Q: What surface of the target does this minibinder cover?

A: The target is a RimJ/RimL family protein N-acetyltransferase from Bacillales. The binder's first helix lies along strands and loops bearing acidic and aromatic side chains, while its second helix and tail meet a patch rich in arginine and lysine. Each mutation's effect is inferred from how a structure prediction model rates the interface, so structures and outcomes alike are computed, not measured.

Q: These are the starting sequences.

Target: MDYRVLTSEDAEEYLRIRLESLKLNPEAFASNYEDKVAEEDALNKTAIRLKPTNFSFTMGAFDGDALVSVVTFMRESPSKMMHKGSIFAVFTTPSYRGKGIAKALFKELLKKLDEVEGLEQIMLTVVSSNQSAVKLYESLGFESFGTEKNAMKVDGSYYDEDYMMMFLK

Binder: NDDDSPSTLGVKALRRAMFQRFLEHLEELKEEVRELIESGASEEEVRDKVIELLSYYYNYTDNVQ

Backbone model:
């Protein structure tokens, strides 16, 4: 398994796994599958989105050429808040789950974040009923600090979201 | 079934604040592009700033909204 920061050259594989995530886990993401499929110029927009910047980057786990797990980091932009950042778009292809890949990818992310000068804390959200993801984040040092009741409504079902954070050392 | 719990109200306030910061920073990036153009910066410098703006916009809209 190869773990690395994605670049614009990874746009095709990223768009593929992003579409997979929106189709399989619509409750986990605010974006929806139908809008993403219909998006004009989606590949070029994905390439721009993936370009690492001073305030955001995306990491992935590769099995050969296949992108199978992803995570995005975005830093807070105000100068007084740049000690903080957030994690988004976490997904592992179902056939690769339960193998420690997501945890390994997160550990590589945390190593990369140690290189981000002045960064002190990160937060994320996770569907409350996704106990495997909640336990994964707890094992990495995240703690819940709030729950949003009925955060998502998908096909008539409601999903709560946990807000979790950890301090970096 | 309005969710008025203190926890839900607190994290909704956090989400609203994040959106306002996004709008403010987006405006800052737009201003930076304009200033580069007005100062006669190179096409490469202007292009790089526009890419930064678009990357920020697409990351926010794809991930947060």
């Amino acid at each position: 398994m190869d773990y690395r920061v994605l670049t614009s050259e990874d746009a095709e594989e990223y768009l593929r796994i992003r579409l997979e995530s929106l189709k399989l886990n619509p409750e986990a993401f605010a974006s929806n599958y139908e809008d993403k499929v219909a998006e004009e110029d989606a590949l070029n927009k994905t390439a721009i989105r993936l370009k690492p910047t001073n305030f955001s980057f995306t990491m992935g786990a590769f099995d050969g050429d296949a992108l199978v797990s992803v995570v995005t980091f975005m830093r807070e932009s105000p100068s007084k808040m740049m000690h903080k950042g957030s994690i988004f778009a976490v997904f592992t292809t179902p056939s690769y789950r339960g193998k420690g890949i997501a945890k390994a990818l997160f550990k590589e992310l945390l190593k990369k974040l140690d290189e981000v000068e002045g960064l002190e804390q990160i937060m994320l959200t996770v569907v409350s009923s996704n106990q495997s993801a909640v336990k994964l984040y707890e094992s990495l040092g995240f703690e819940s600090f709030g729950t949003e009741k009925n955060a998502m409504k998908v096909d008539g079902s409601y999903y709560d979201e946990d807000y979790m954070m950890m301090f970096l050392k | 079934n309005d969710d008025d719990s203190p926890s839900t109200l607190g994290v909704k306030a956090l989400r609203r604040a994040m959106f306002q910061r996004f709008l403010e920073h987006l405006e800052e990036l737009k201003e930076e592009v304009r200033e580069l153009i007005e100062s006669g910066a190179s096409e490469e410098e202007v292009r790089d700033k526009v890419i930064e703006l678009l990357s920020y916009y697409y990351n926010y809209t794809d991930n947060v909204q």

Mutations are always in the binder, and each candidate is compared with the baseline, the best design so far. What does V11->H/S55->D do? In the first helix, V11 rests on target G146, E148 and Y163; in the second, S55 lies against target I48.

A: Predicted binding is greatly reduced, and the model finds no reliable placement for the binder. A polar ring or a charge may fit these snug sites poorly, but the two effects cannot be separated.

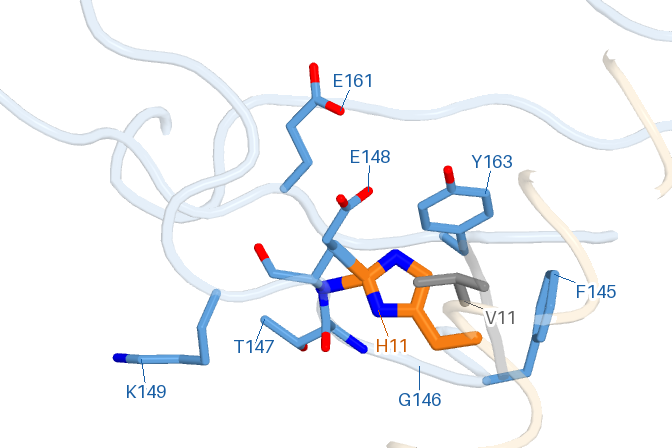
V11->H near target G146, E148 and Y163, with the old side chain gray, the new one orange and target residues blue. These views use one predicted model apiece and draw its polar contacts as dashes; the text follows the consensus of the predictions, so the two can differ.

Q: What about V11->L/D62->E? D62, ending the second helix, forms salt bridges with target R18, K36 and R49.

A: Predicted binding is essentially unchanged. L11 adds contact with target T147, while E62 keeps the bridges to target R18 and K36 but only leans on R49. Both mutations preserve the original chemistry, which may explain the tolerance.

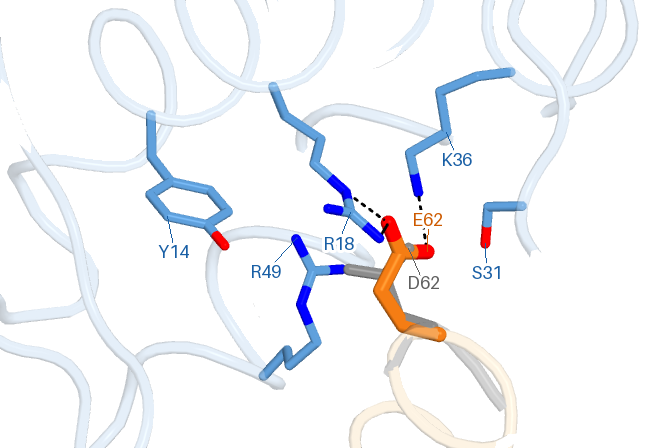
D62->E with target R18, S31, K36 and R49.

Q: And S7->E/S55->N? S7, early in the first helix, hydrogen bonds to the backbone of target T147, and S55 touches target I48.

A: Predicted affinity is higher, and this becomes the baseline. E7 keeps the bond and settles against target G146 and T147. N55 hydrogen bonds to the backbone of target I48, R49 and K51, where an amide plausibly suits the end of a helix. Either mutation could be responsible.

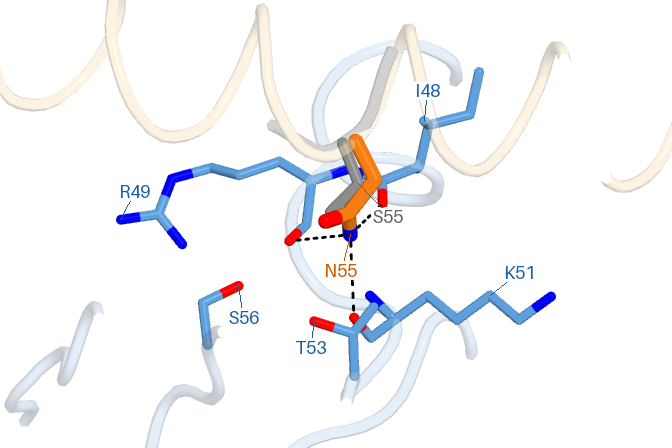
S55->N with target I48, R49 and K51.

Q: How does D2->E/V11->L/N55->S/D62->E fare? D2 has no lasting target contact, V11 and D62 sit as before, and N55 makes those backbone bonds.

A: The calculation shows no clear preference, so the baseline stays. L11 and E62 repeat their earlier contacts, E2 remains free, and S55 bonds only to target I48. This suggests that asparagine's extra bonds are not essential.

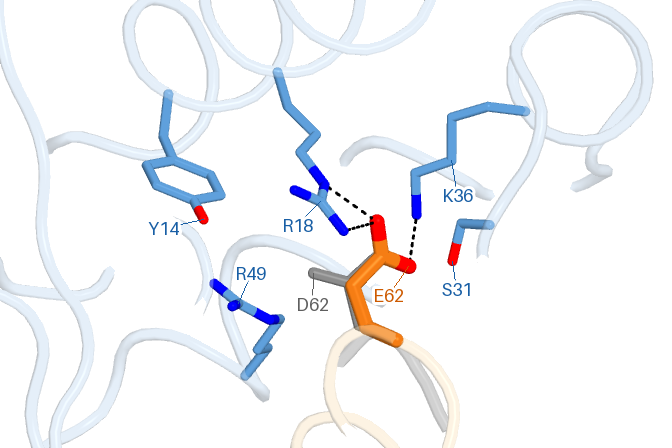
D62->E beside target R18, K36 and R49.

Q: Consider L14->D/R15->Q/D62->N/V64->A. L14 lies on target M123 and F145, R15 pairs with target E148 and E161, D62 holds its salt bridges, and V64 grazes target A30 and F88.

A: This is strongly disfavored by the calculation, with no dependable pose. It removes complementary charges from both helices and puts an acid on a hydrophobic patch, any of which could be costly.

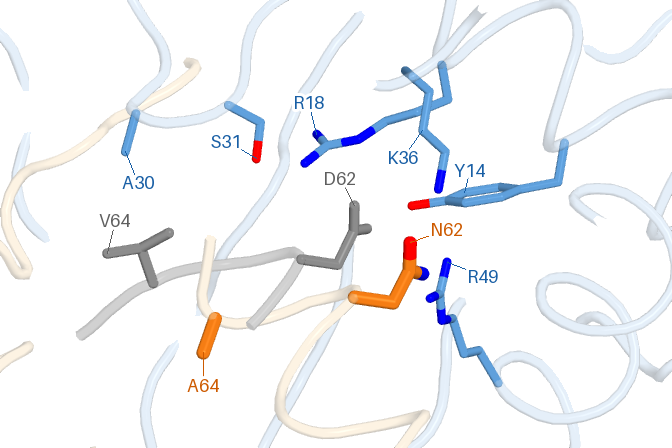
D62->N/V64->A near target R18, A30, K36 and R49.

Q: What happens with E7->H/R21->K? E7 bonds to target T147, while R21 bridges to target E76 and lies against P78 and M81.

A: Predicted affinity is much lower. H7 loses the bond and only brushes target F145. K21 keeps the bridge but leaves target P78 and approaches the like charge of K84. The lost bond or the repulsion might account for it.

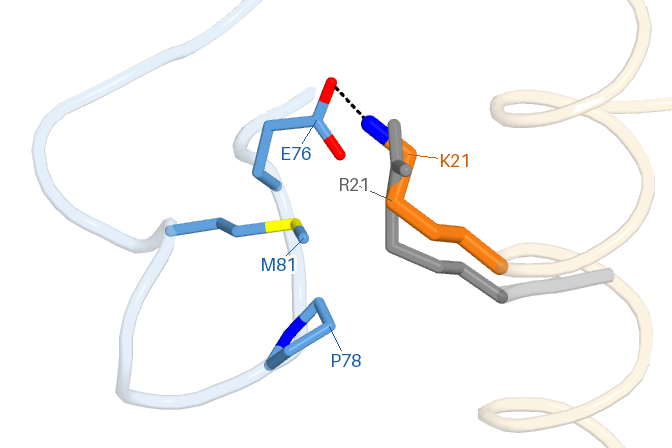
R21->K with target E76, P78 and M81.

Q: And D2->E/N55->R, changing the free D2 and the backbone-bonding N55?

A: The pair is predicted to diminish binding. E2 still touches nothing. R55 spreads over target I48, R49, K51 and T53 but bonds only to the backbone of K51. Since serine also makes fewer bonds yet was tolerated, bulk or positive charge in this basic patch is the likelier problem.

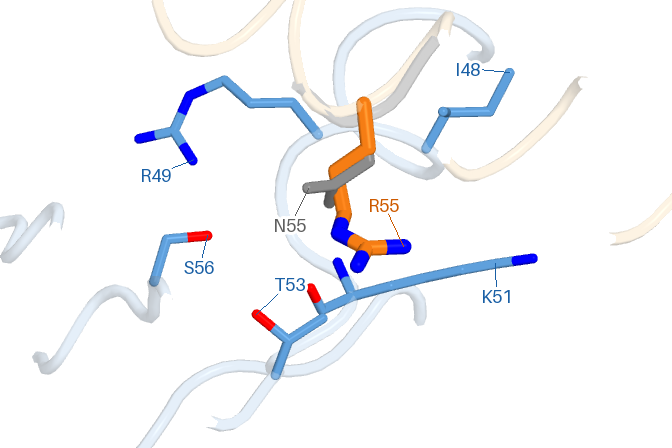
N55->R among target I48, R49, K51 and T53.

Q: What of V11->F/D62->E? V11 still covers target G146, E148 and Y163, and D62 bridges to target R18, K36 and R49.

A: The calculation favors it, and both mutations enter the baseline. F11 spans target F145 through E148 as well as Y163, while E62 bridges to target R18 and K36. E62 brought no gain alongside leucine, so the likely contributor is the flat ring covering the strand at target glycine G146, though it is never tested alone.

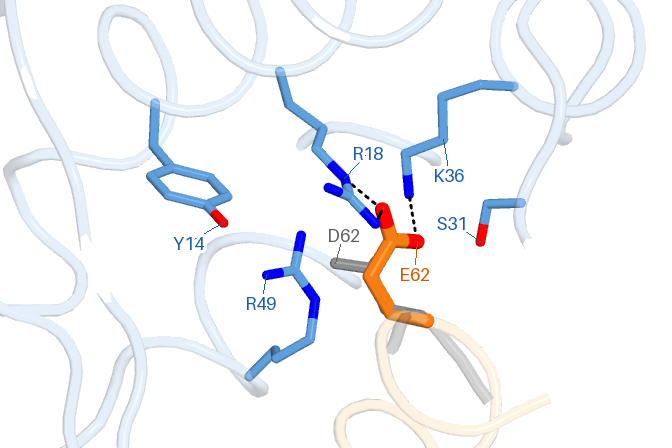
D62->E facing target R18, S31, K36 and R49.

Q: How about H25->F/N63->F? H25 in the first helix touches target S77, and N63 in the second touches target F88.

A: Predicted binding is sharply reduced. F25 adds target F55, and F63 reaches target R18, R49, T72 and A89 besides F88. However, binder E7 and T8 lose their bonds to the backbone of target T147 and K149. The added bulk may shift the binder out of register.

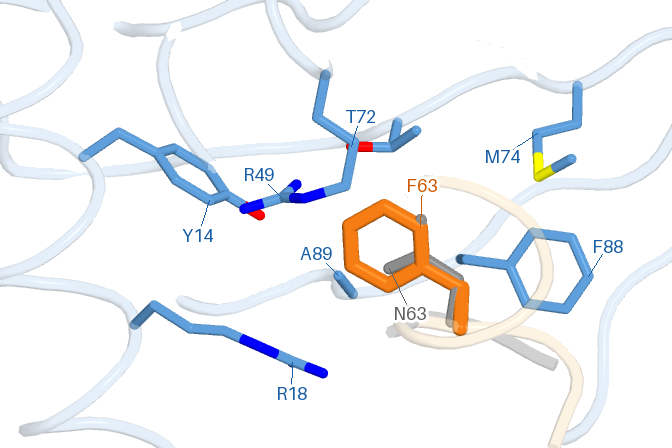
N63->F among target R18, R49, T72, F88 and A89.

Q: What does K12->H/E52->L do? K12 just grazes target E148, and E52 has no persistent partner.

A: Predicted affinity is lower. H12 makes no lasting contact and L52 meets target T53, while binder E7 and T8 again lose their backbone bonds. That loss may matter, but the local contacts do not explain it.

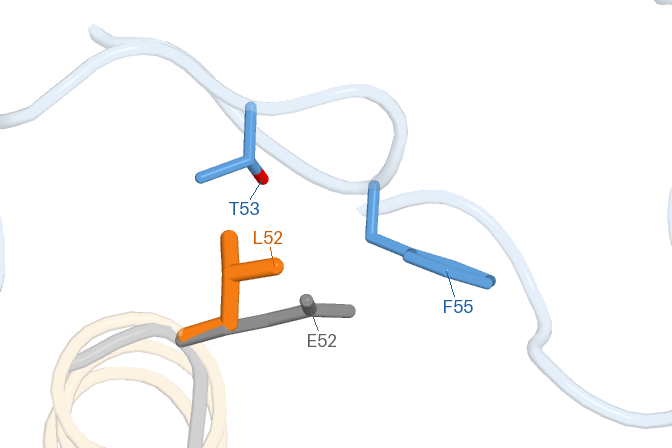
E52->L near target T53 and F55.

Q: Take E7->R/F11->L/E52->L/E62->R. E7 bonds to target T147, F11 covers the same strand, E52 is free, and E62 pairs with target R18 and K36.

A: The calculation heavily disfavors it and yields no trustworthy pose. Arginine at 62 would face positive target residues, making repulsion a reasonable suspect among these mutations.

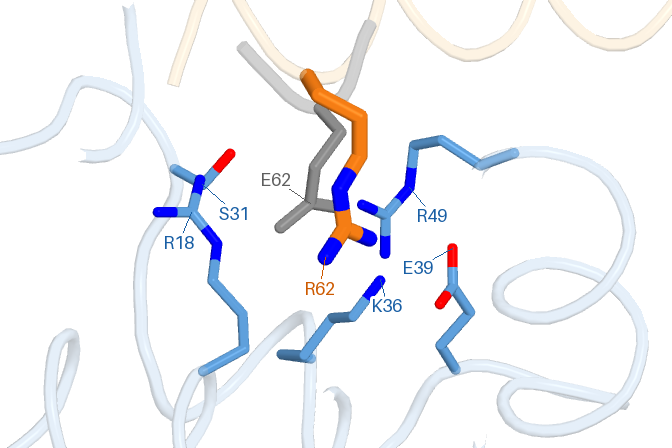
E62->R laid onto the earlier design's pose, near target R18, K36 and R49.

Q: And F11->N/N63->I, replacing the ring over target F145 to E148 and the amide against target F88?

A: Predicted binding drops steeply. N11 retains only target E148. I63 gains target R49, T72 and A89, but binder N59 loses its bond to the backbone of R49. Lost coverage at 11 and crowding at 63 are both plausible causes.

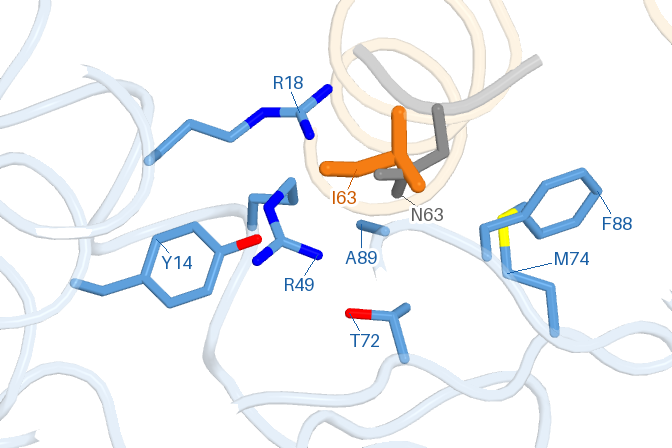
N63->I with target R49, T72, F88 and A89.

Q: What about F11->Y/H25->F? F11 lies on that strand and target Y163, and H25 on target S77.

A: This is predicted to diminish binding greatly. Y11 bonds to the backbone of target T147 but leaves F145 and G146, and binder E7 and T8 lose their bonds. The hydroxyl may displace the ring. However, F25, again touching target F55 and S77, also appeared in an earlier disfavored pair and could be the cause.

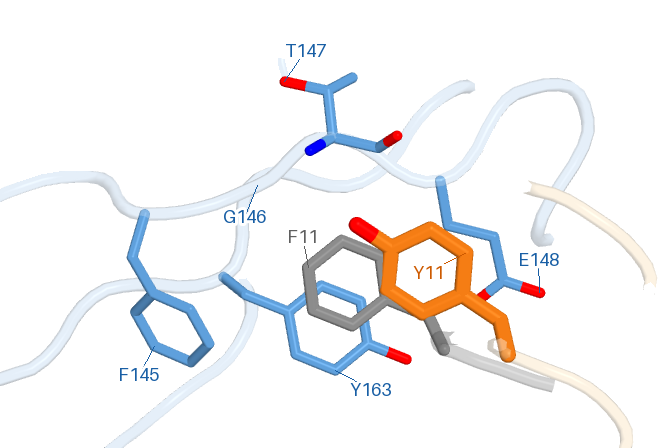
F11->Y with target F145, G146, T147, E148 and Y163.

Q: How does D3->G/L9->R/M18->R/I51->E fare? Binder D3, L9 and M18 have no stable target contacts, and I51 in the second helix skims target I48 and K51.

A: Predicted binding is improved, and all four mutations join the baseline. Binder E51 forms a salt bridge with target K51, binder R18 lightly touches target F88, and G3 and R9 stay free. The new charge pair is the most visible explanation, though nothing isolates it.

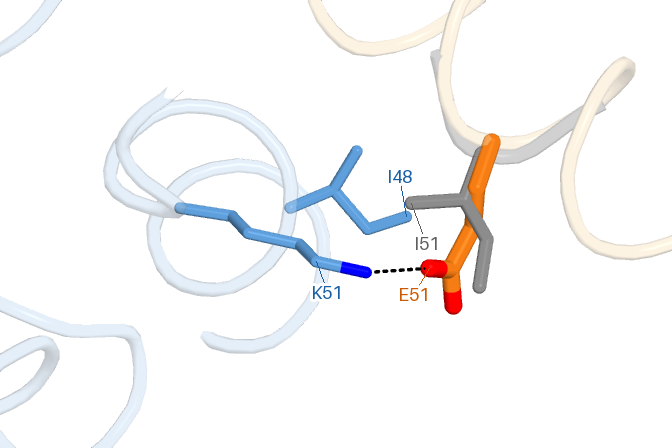
I51->E beside target I48 and K51.

Q: Consider F11->I/R15->W/Y56->W/Q65->Y. F11 covers its strand, R15 bridges to target E148, Y56 brushes target S77, and Q65 touches target A30 and bonds to E161.

A: Predicted affinity falls a long way. I11 loses target F145, and W15 bonds to target Y163 but cannot form the salt bridge. W56 remains marginal, and Y65 gives up the bond to target E161. Larger rings apparently do not compensate for the lost interactions.

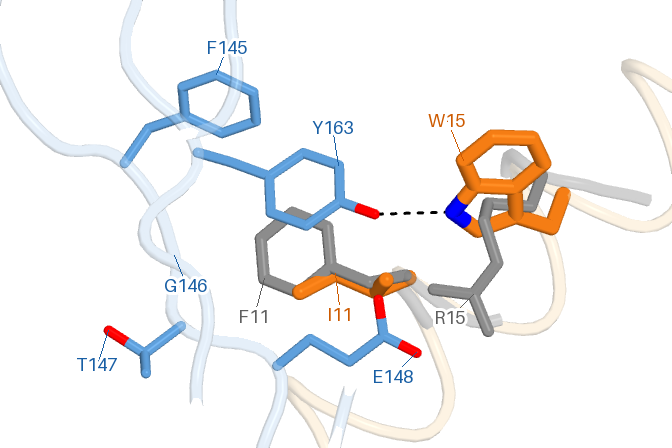
F11->I/R15->W with target F145, E148 and Y163.

Q: And E51->A/L54->V/N55->S/Y58->H, all in the second helix? E51 pairs with target K51, L54 rests on target I48, N55 makes its backbone bonds, and Y58 lies across target K45, I48 and R49.

A: These are strongly disfavored by the calculation. A51 loses the bridge, S55 makes only faint contacts, and H58 leaves target I48, although V54 stays on it. Shrinking several side chains together probably loosens the hold on this target helix.

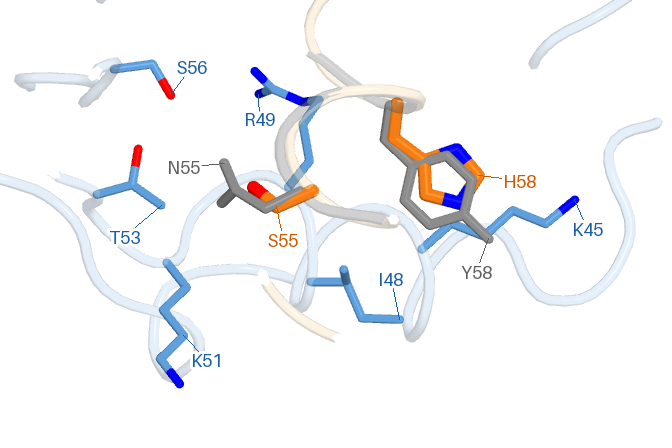
N55->S/Y58->H with target K45, I48, R49 and K51.

Q: What happens with E7->P/E62->K? E7 bonds to target T147, and E62 bridges to target R18 and K36.

A: Predicted binding is severely reduced, and no pose is convincing. Proline cannot donate a hydrogen bond and may disturb the helix, while lysine brings positive charge to a positive site. As with asparagine and arginine, the result is consistent with position 62 needing an acid.

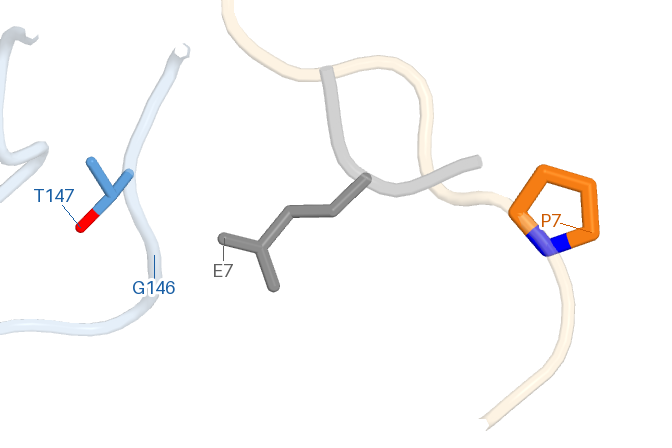
E7->P laid onto the earlier design's pose, beside target G146 and T147.

Q: What of T8->Q/R21->I? T8 bonds to the backbone of target K149, and R21 bridges to target E76 while touching P78 and M81.

A: Predicted affinity is lower. Q8 keeps the bond and adds contact with target E148. I21 stays on target P78 and M81 but loses the salt bridge, which is the more evident cost, though not a proven one.

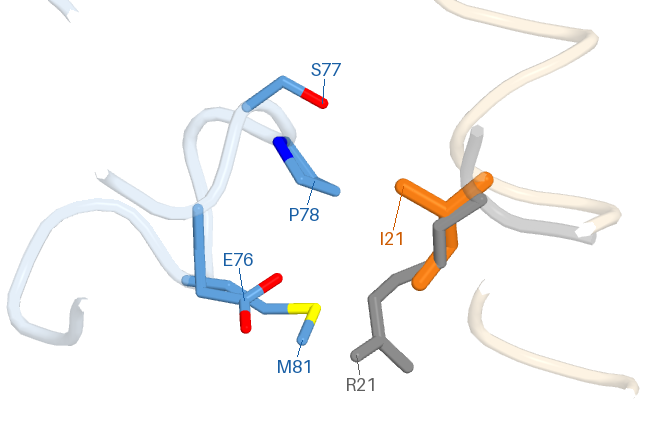
R21->I with target E76, P78 and M81.

Q: Which design is best overall?

A: It carries D3->G/S7->E/L9->R/V11->F/M18->R/I51->E/S55->N/D62->E. Its predicted affinity is much higher than the start's, and its interface is modelled with confidence.

Final binder: NDGDSPETRGFKALRRARFQRFLEHLEELKEEVRELIESGASEEEVRDKVEELLNYYYNYTENVQ

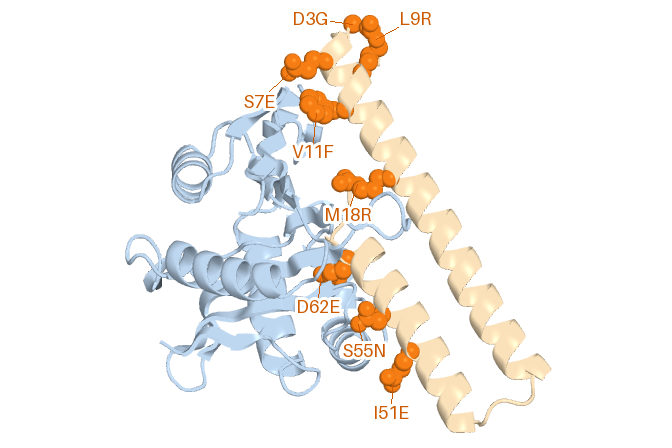
The final complex, with the target pale blue, the binder pale orange and side chains that differ from the start as orange spheres.

Q: So what does this target want from a binder?

A: On the first helix, the predictions favor phenylalanine at 11 over target F145 to E148 and Y163, with E7 and T8 bonding to the neighboring target backbone. They also favor arginines at 15 and 21, opposite target E148 and E76.

On the second helix, they favor acids facing the basic surface: glutamate at 51 for target K51, and glutamate or aspartate at 62 for target R18 and K36. L54 and Y58 cover target I48, while small polar residues at 55 and 59 reach the nearby backbone.

The predictions disfavor candidates with positive charge at 55 or 62, polar side chains at 11, phenylalanine at 25, or bulky hydrophobic residues at 63. Since every candidate combines mutations, these preferences are inferences, but added contacts tend not to pay when existing backbone bonds or charge pairs are lost.